Reading the interface of a minibinder for a DUF1488 protein

Let's begin with a phenylalanine. It sits in a loop of our target, a DUF1488 family protein from Duganella, and offers a binder an aromatic ring to lean on in a neighborhood that also holds an aspartate, an arginine and a serine.

The target sequence, possibly one domain of the protein, is: MEQEHGVRNVNKSAFGDFIDFDLRVVDSWRQCRISGTALVMLGSPAKVSGLKAFELYEARIGQIAASLSTTRAGGGRLAIISSDI

We start from this helical minibinder of 92 residues: MVKFYFSLSPKELAELLAKNEEAAKQLREYFKQKAKENPDDEEIGELAKLAKMYLGDIITLLESGEKGIEGRLRKIAKIAVSIAMKVIKKLQ

Predicted starting complex, target first:
């Protein structure tokens, strides 16, 4: 199933605190991350978390990241945390 | 090591956690260890799990390099401290 949100380079952090990924924005890639707590919140209906939650809810994560990217044009990696869900 | 953090007022600890990644990591490991030491205490287990989650959000934000995150960090740090104090009270 092809992604509408253009998510790539999905990697868990060394200590599992977050998952890094890239988001397709128009004609470039934006560096993003999503916290483990946000993944627990997203995955709670299906009782999954971590990478499993990311995989199951990738489309939703992409939508959230895209929305946030329009208002958070700061440097660094766009961080999605529990309060963003 | 963690005794220093608990000698601070809740406000002081929240201010420290909102800007100090190492403090957040040390407290996360402390609560991880306390849950392991108290496997039969369901309340400590749940509180430690929640504390680890909010400390993880602090670490996520601090390591991101994003600017303008101070307000979000302060809000999350207050929550993390509130939970941490409940764990400490239970460990008494």
């Amino acid at each position: 199933m092809e992604q509408e949100h253009g998510v790539r380079n999905v990697n868990k952090s060394a200590f599992g605190d977050f998952i890094d990924f890239d988001l397709r924005v128009v004609d470039s890639w934006r560096q993003c991350r999503i916290s483990g707590t946000a993944l627990v919140m997203l995955g709670s209906p299906a009782k999954v978390s971590g990478l499993k939650a990311f995989e199951l809810y990738e489309a939703r994560i992409g939508q959230i990241a895209a929305s946030l990217s329009t208002t958070r044009a700061g440097g660094g990696r766009l961080a999605i945390i529990s309060s963003d869900i | 090591m963690v005794k220093f953090y608990f000698s601070l007022s809740p406000k002081e600890l929240a201010e420290l956690l909102a800007k100090n990644e190492e403090a957040a990591k040390q407290l996360r490991e402390y609560f991880k260890q306390k849950a392991k030491e108290n496997p039969d205490d369901e309340e400590i287990g749940e509180l430690a799990k929640l504390a680890k989650m909010y400390l993880g959000d602090i670490i996520t934000l601090l390591e991101s390099g994003e600017k303008g995150i101070e307000g979000r960090l302060r809000k999350i740090a207050k929550i993390a401290v509130s939970i941490a104090m409940k764990v400490i009270k239970k460990l008494q």

That phenylalanine is the target's Phe18, and the binder's fourth helix lies against it. Every structure and verdict here comes from computation, and none from the bench. We compare each new design with the best so far, the working design. Mutations are always in the binder.

First comes Leu61 to Phe, in the fourth helix, where the leucine rests against the target's Ile81. The variant is predicted to bind far worse. The model cannot place it on the target with confidence, perhaps because a rigid ring is too bulky for the leucine's space.

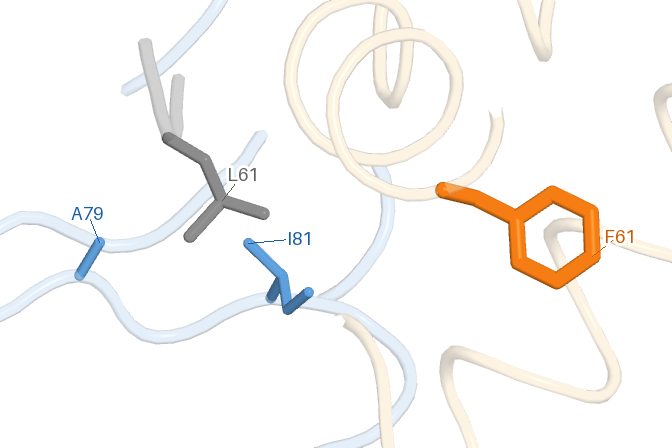
Leu61 to Phe near Ala79 and Ile81, with the old side chain gray, the new one orange and target residues blue. Dashes in these pictures mark polar contacts in a single prediction; the text follows the consensus of the predictions, so the two can differ.

Now Glu66 to Arg, in the loop after that helix. The glutamate touches the target's Leu78 and hydrogen bonds to the backbone of Ala79. The mutation greatly weakens predicted binding. No reliable arrangement emerges. Arginine cannot accept that hydrogen bond, and its positive charge probably sits badly near the target's Arg72 and Arg77.

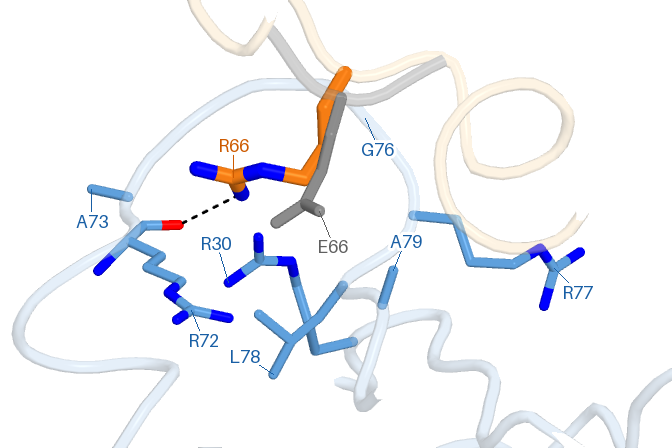
Glu66 to Arg, with the target's Arg72, Arg77, Leu78 and Ala79.

Glu66 to Met puts an uncharged chain beside the same Leu78 and Ala79. It makes the design bind far worse in the model. Again the complex is undefined, which suggests that avoiding positive charge is not enough, and that the carboxylate itself matters.

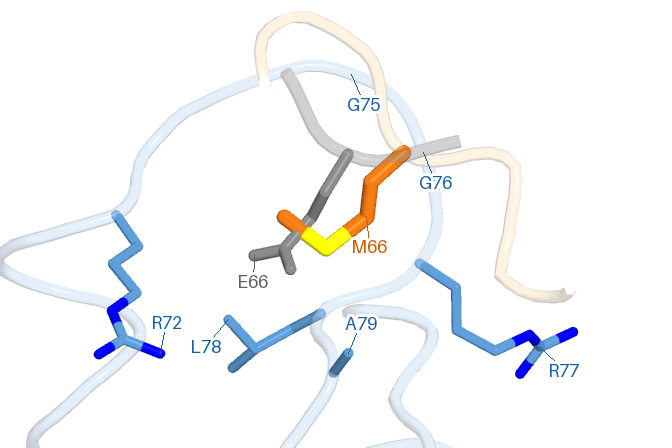
Glu66 to Met, with the target's Arg72, Leu78 and Ala79.

Over in the third helix, we try Arg28 to Trp. The arginine forms a salt bridge with the target's Asp17. Were the binder to take on this mutation, we would expect a large improvement in binding. The tryptophan lies along the target's Phe15, Gly16 and Asp17, and hydrogen bonds to Asp17. The binder's Lys25 and Glu29 now reach Phe15, and its Lys52 takes over the salt bridge, though some contacts around the target's Ile81, Ser82 and Asp84 go. A flat ring plausibly suits a glycine, which has no side chain to get in the way. This becomes the working design.

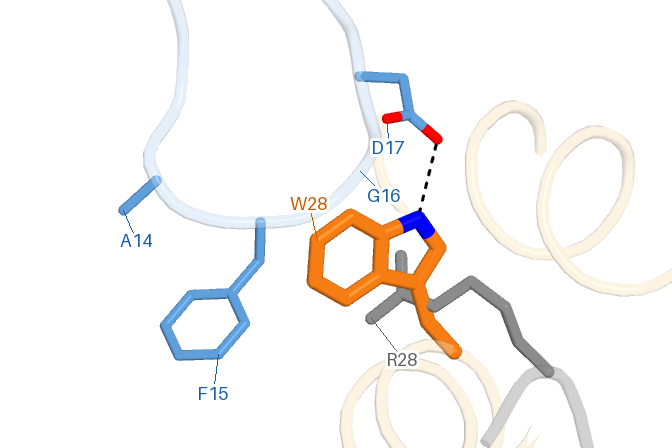
Arg28 to Trp, with the target's Phe15, Gly16 and Asp17.

Next is Thr60 to Ala, in the fourth helix. The threonine nestles among the target's Phe18, Arg33 and Ser35, and its backbone hydrogen bonds to Arg33. This variant is computed to bind far worse. Alanine keeps the backbone bond and the Phe18 contact, but no longer packs against Arg33 or Ser35. It seems too small to fill the spot.

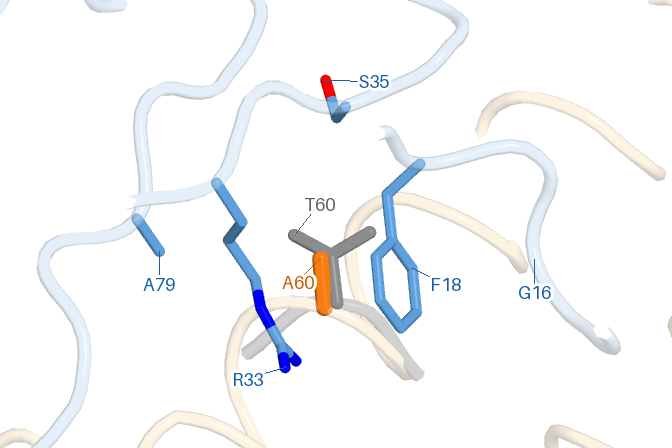
Thr60 to Ala, with the target's Phe18, Arg33 and Ser35.

With Lys52 to Gln, in the same helix, we change the residue now paired with the target's Asp17. The mutation sharply reduces predicted binding. Glutamine only grazes the aspartate, and the binder's Trp28 loses its hydrogen bond there too. The positive charge likely helps hold this whole corner in place.

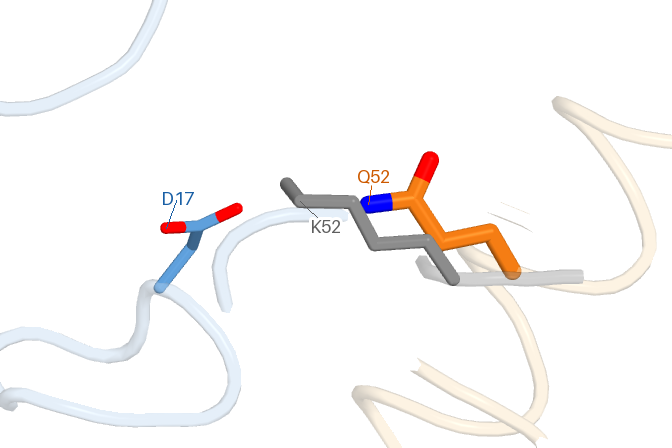
Lys52 to Gln, with the target's Asp17.

We return to the loop for Glu66 to Lys. In the working design, the glutamate bonds to the backbone of the target's Ala79 and forms a salt bridge with the target's Arg72. The swap makes the design bind much less well, the model says. Lysine merely brushes the target's Gly75, and the backbone bond between the binder's Ser64 and the target's Arg77 disappears. That fits a need for an acid here.

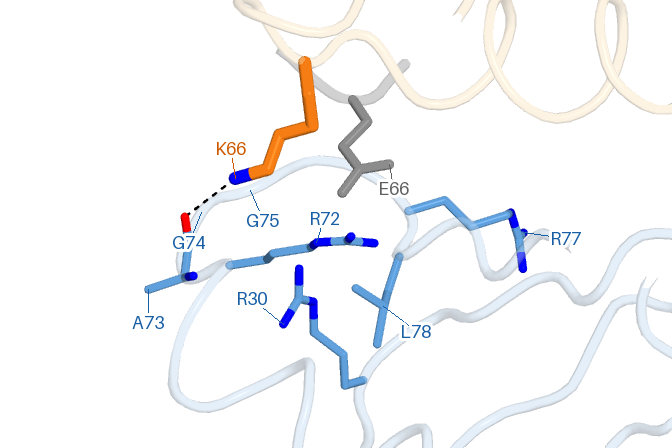
Glu66 to Lys, with the target's Arg72, Gly75 and Arg77.

Leu61 to Phe comes up again, now alongside Trp28, with the leucine still against the target's Ile81. The expected result is a large loss of binding. As before, the binder finds no convincing position, so the tryptophan apparently does not make up for a ring here.

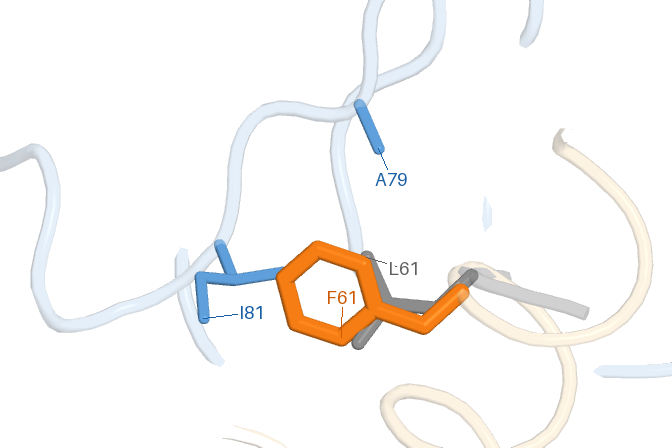
Leu61 to Phe, with the target's Ala79 and Ile81.

Thr60 to Ile keeps a branched side chain against the target's Phe18, Arg33 and Ser35, but removes the hydroxyl. The variant is predicted to bind much more weakly. Isoleucine touches the same residues and adds Ala79, yet the backbone bond to Arg33 is gone, and the binder's Trp28 loses hold of Asp17. The extra bulk may nudge the helix out of position.

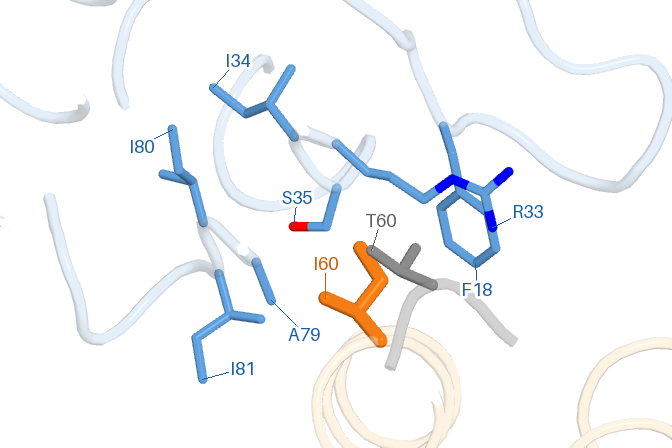
Thr60 to Ile, with the target's Phe18, Arg33, Ser35 and Ala79.

One turn back along the helix is Asp57 to Ser. The aspartate hydrogen bonds to the target's Ser35 and Thr37, and also leans on Thr37. This mutation severely weakens binding in the prediction. No trustworthy complex forms. Serine is polar, but it is shorter and uncharged, and probably cannot bridge those partners as a carboxylate does.

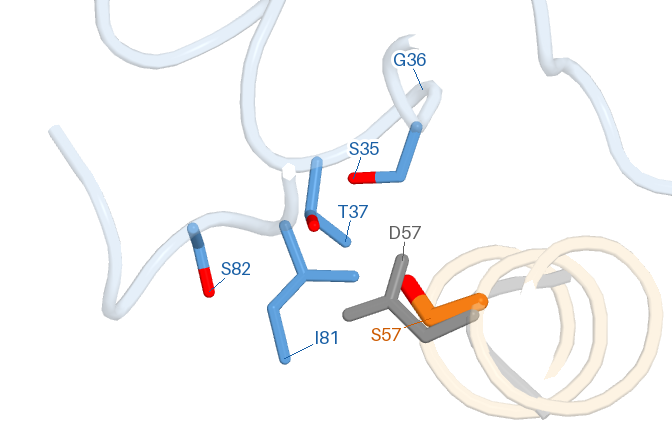
Asp57 to Ser, with the target's Ser35, Gly36 and Thr37.

Another turn back, we have Met53 to Leu. The methionine lies on a target helix, at Gly36, Thr37 and Val40. The change makes the design bind far better, as modelled. Leucine keeps Gly36 and Val40 and trades Thr37 for Asp17. The contacts alone hardly explain so large a gain, though a compact, less flexible hydrophobic group may sit more snugly. The working design now carries Trp28 and Leu53.

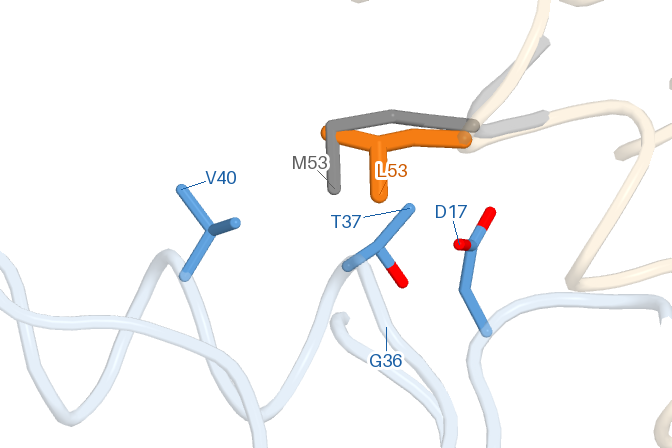
Met53 to Leu, with the target's Asp17, Gly36, Thr37 and Val40.

Consider Thr60 to Asp, which replaces the threonine among the target's Phe18, Arg33 and Ser35 with an acid. Were the binder to adopt it, the predicted result would be a steep loss of binding. The model settles on no dependable placement. Despite the nearby arginine, burying a charge against an aromatic ring is probably too costly.

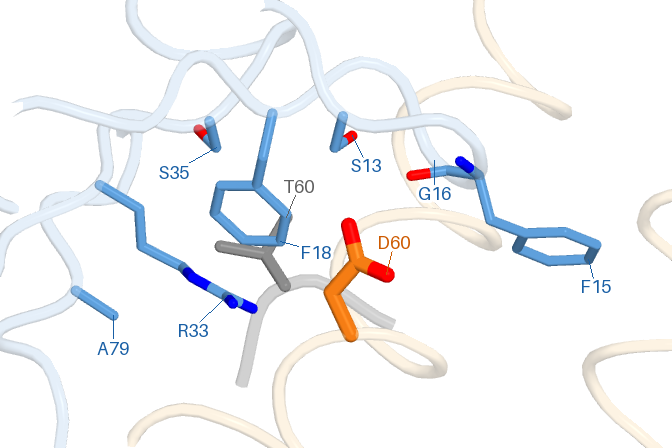
Thr60 to Asp, with the target's Phe18, Arg33 and Ser35.

Glu46 to Thr lies earlier in the fourth helix, where the glutamate has no lasting contact with the target. The variant is expected to bind about equally well. Threonine makes no lasting contact either, presumably leaving the interface undisturbed. We keep the glutamate.

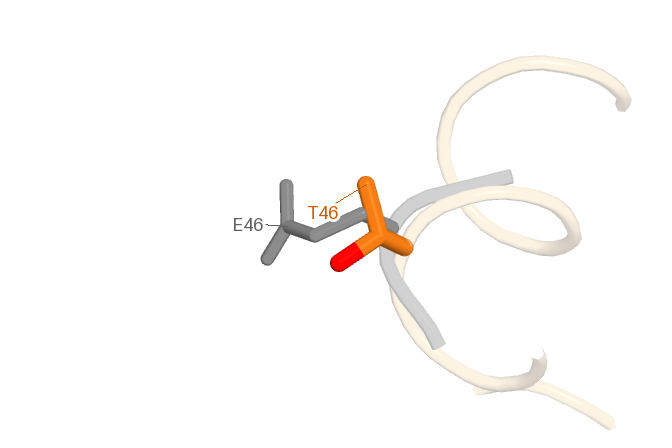
Glu46 to Thr, with no target residue close enough to draw.

In the third helix, Glu29 to Val changes a residue that touches the target's Phe15. This leaves predicted binding essentially unchanged. Valine touches the same ring, so the contact seems to need some carbon surface rather than a charge. The working design stays as it is.

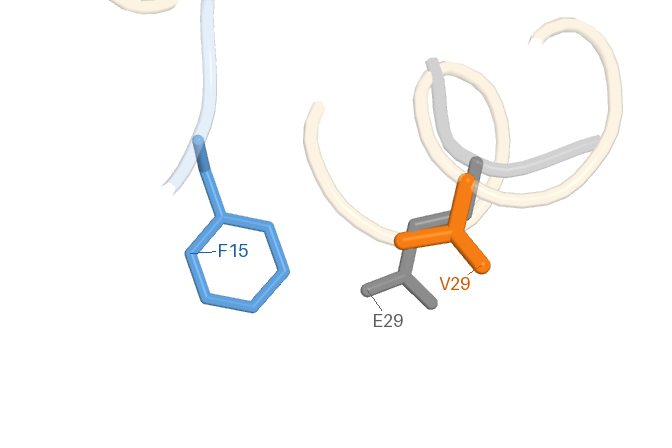
Glu29 to Val, with the target's Phe15.

Ser64 to Asp takes us to the end of the fourth helix. The serine sits against the target's Arg77, and their backbones share a hydrogen bond. The mutation makes the design bind far worse, by the model's account. Aspartate still touches Arg77, but forms no salt bridge with it, and the backbone bond is lost. A small residue may be what lets the chains come so close.

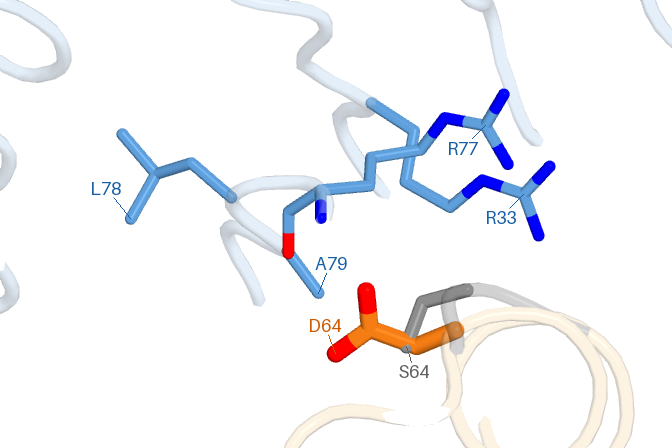
Ser64 to Asp, with the target's Arg33, Arg77 and Ala79.

Now Leu53 to Ala, where the leucine covers the target's Asp17, Gly36 and Val40. With this mutation, we would expect a major loss of binding. Alanine gives up that packing and has only a backbone hydrogen bond to the target's Thr37. Together with methionine, this suggests that the position needs hydrophobic bulk, and that its shape matters.

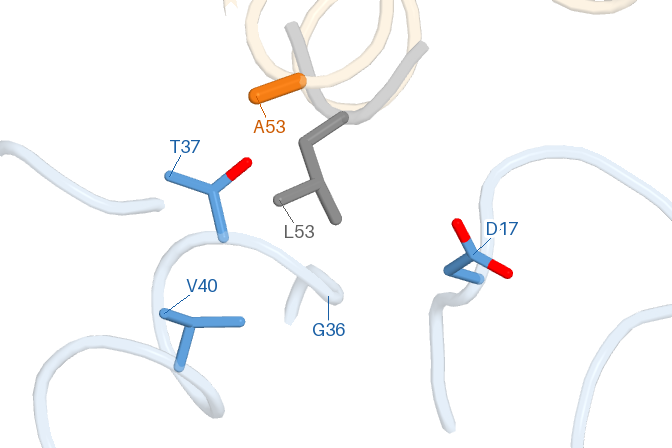
Leu53 to Ala, with the target's Asp17, Gly36, Thr37 and Val40.

Thr60 to Leu tries another side chain in the threonine's place by the target's Phe18, Arg33 and Ser35. The variant is computed to bind far worse. Like isoleucine, leucine reaches Ala79 but loses the backbone bond to Arg33, while the binder's Trp28 stops packing on Asp17 and its Leu53 leaves Val40. Smaller, larger and charged residues have all fared badly, so threonine's size and mild polarity seem closely matched to the spot.

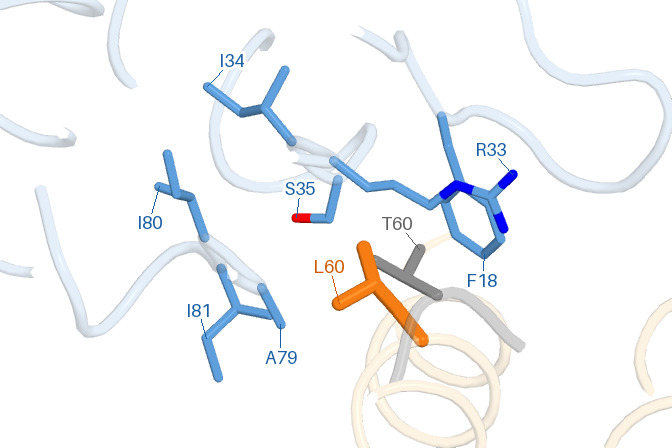
Thr60 to Leu, with the target's Phe18, Arg33, Ser35 and Ala79.

We revisit Asp57 to Ser with Leu53 in place, the aspartate still bonded to the target's Ser35 and Thr37. The mutation drastically weakens predicted binding. Once more the model cannot seat the binder reliably, which supports reading this aspartate as an anchor.

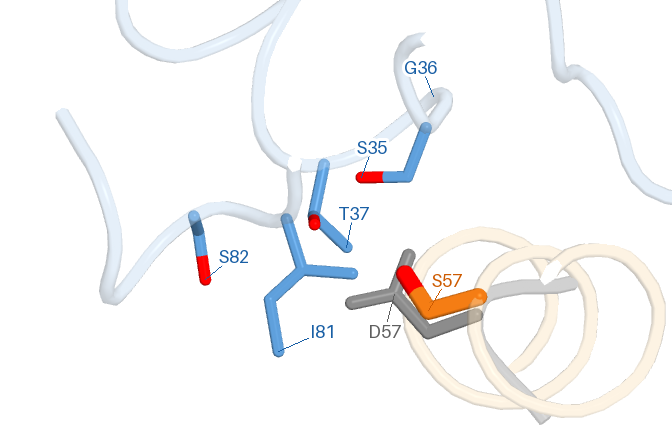
Asp57 to Ser, with the target's Ser35 and Thr37.

Lys25 to Glu reverses a charge in the third helix, where the lysine rests on the target's Phe15. It makes the design bind much worse in the model. Glutamate has no stable contact, and the binder's Trp28 loses its hydrogen bond to Asp17 while Leu53 shifts toward Thr37. Lysine's long chain and positive charge probably suit an aromatic ring in a loop that already carries an acid.

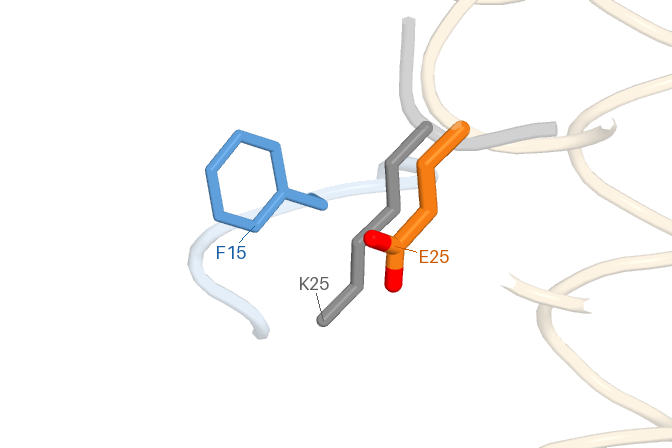
Lys25 to Glu, with the target's Phe15.

So the best design overall carries Arg28 to Trp and Met53 to Leu. Its interface is modelled with confidence, and it is predicted to bind far better than our starting point.

Here is its sequence: MVKFYFSLSPKELAELLAKNEEAAKQLWEYFKQKAKENPDDEEIGELAKLAKLYLGDIITLLESGEKGIEGRLRKIAKIAVSIAMKVIKKLQ

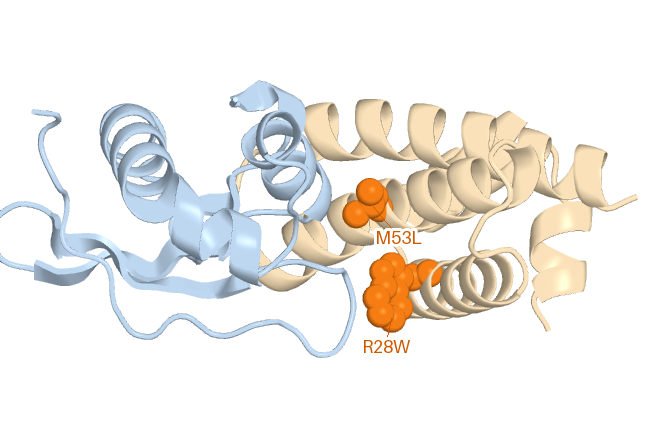
The final complex, with the target pale blue, the binder pale orange and the side chains that differ from the start as orange spheres.

What does this target want from a binder? Along its loop from Phe15 to Asp17, the predictions favor a broad aromatic ring that can hydrogen bond, the binder's Trp28, flanked by Lys25 on Phe15 and Lys52 paired with Asp17. Over the target's Gly36 and Val40, they favor leucine at binder position 53, ahead of methionine or alanine.

Further along, they favor keeping the binder's Asp57 for the target's Ser35 and Thr37, Thr60 for Phe18 and Arg33, and Leu61 for Ile81. A small Ser64 goes with the backbone bond to the target's Arg77, and an acidic Glu66 with the backbone of Ala79. Binder positions 29 and 46 tolerate the substitutions we tried.

The predictions argue against reversing the binder's charge at 25 or 66, removing it at 52, 57 or 66, adding an acid at 60 or 64, or putting a ring at 61. And at position 60, beside the phenylalanine we began with, they favor threonine even over side chains that touch more of the target.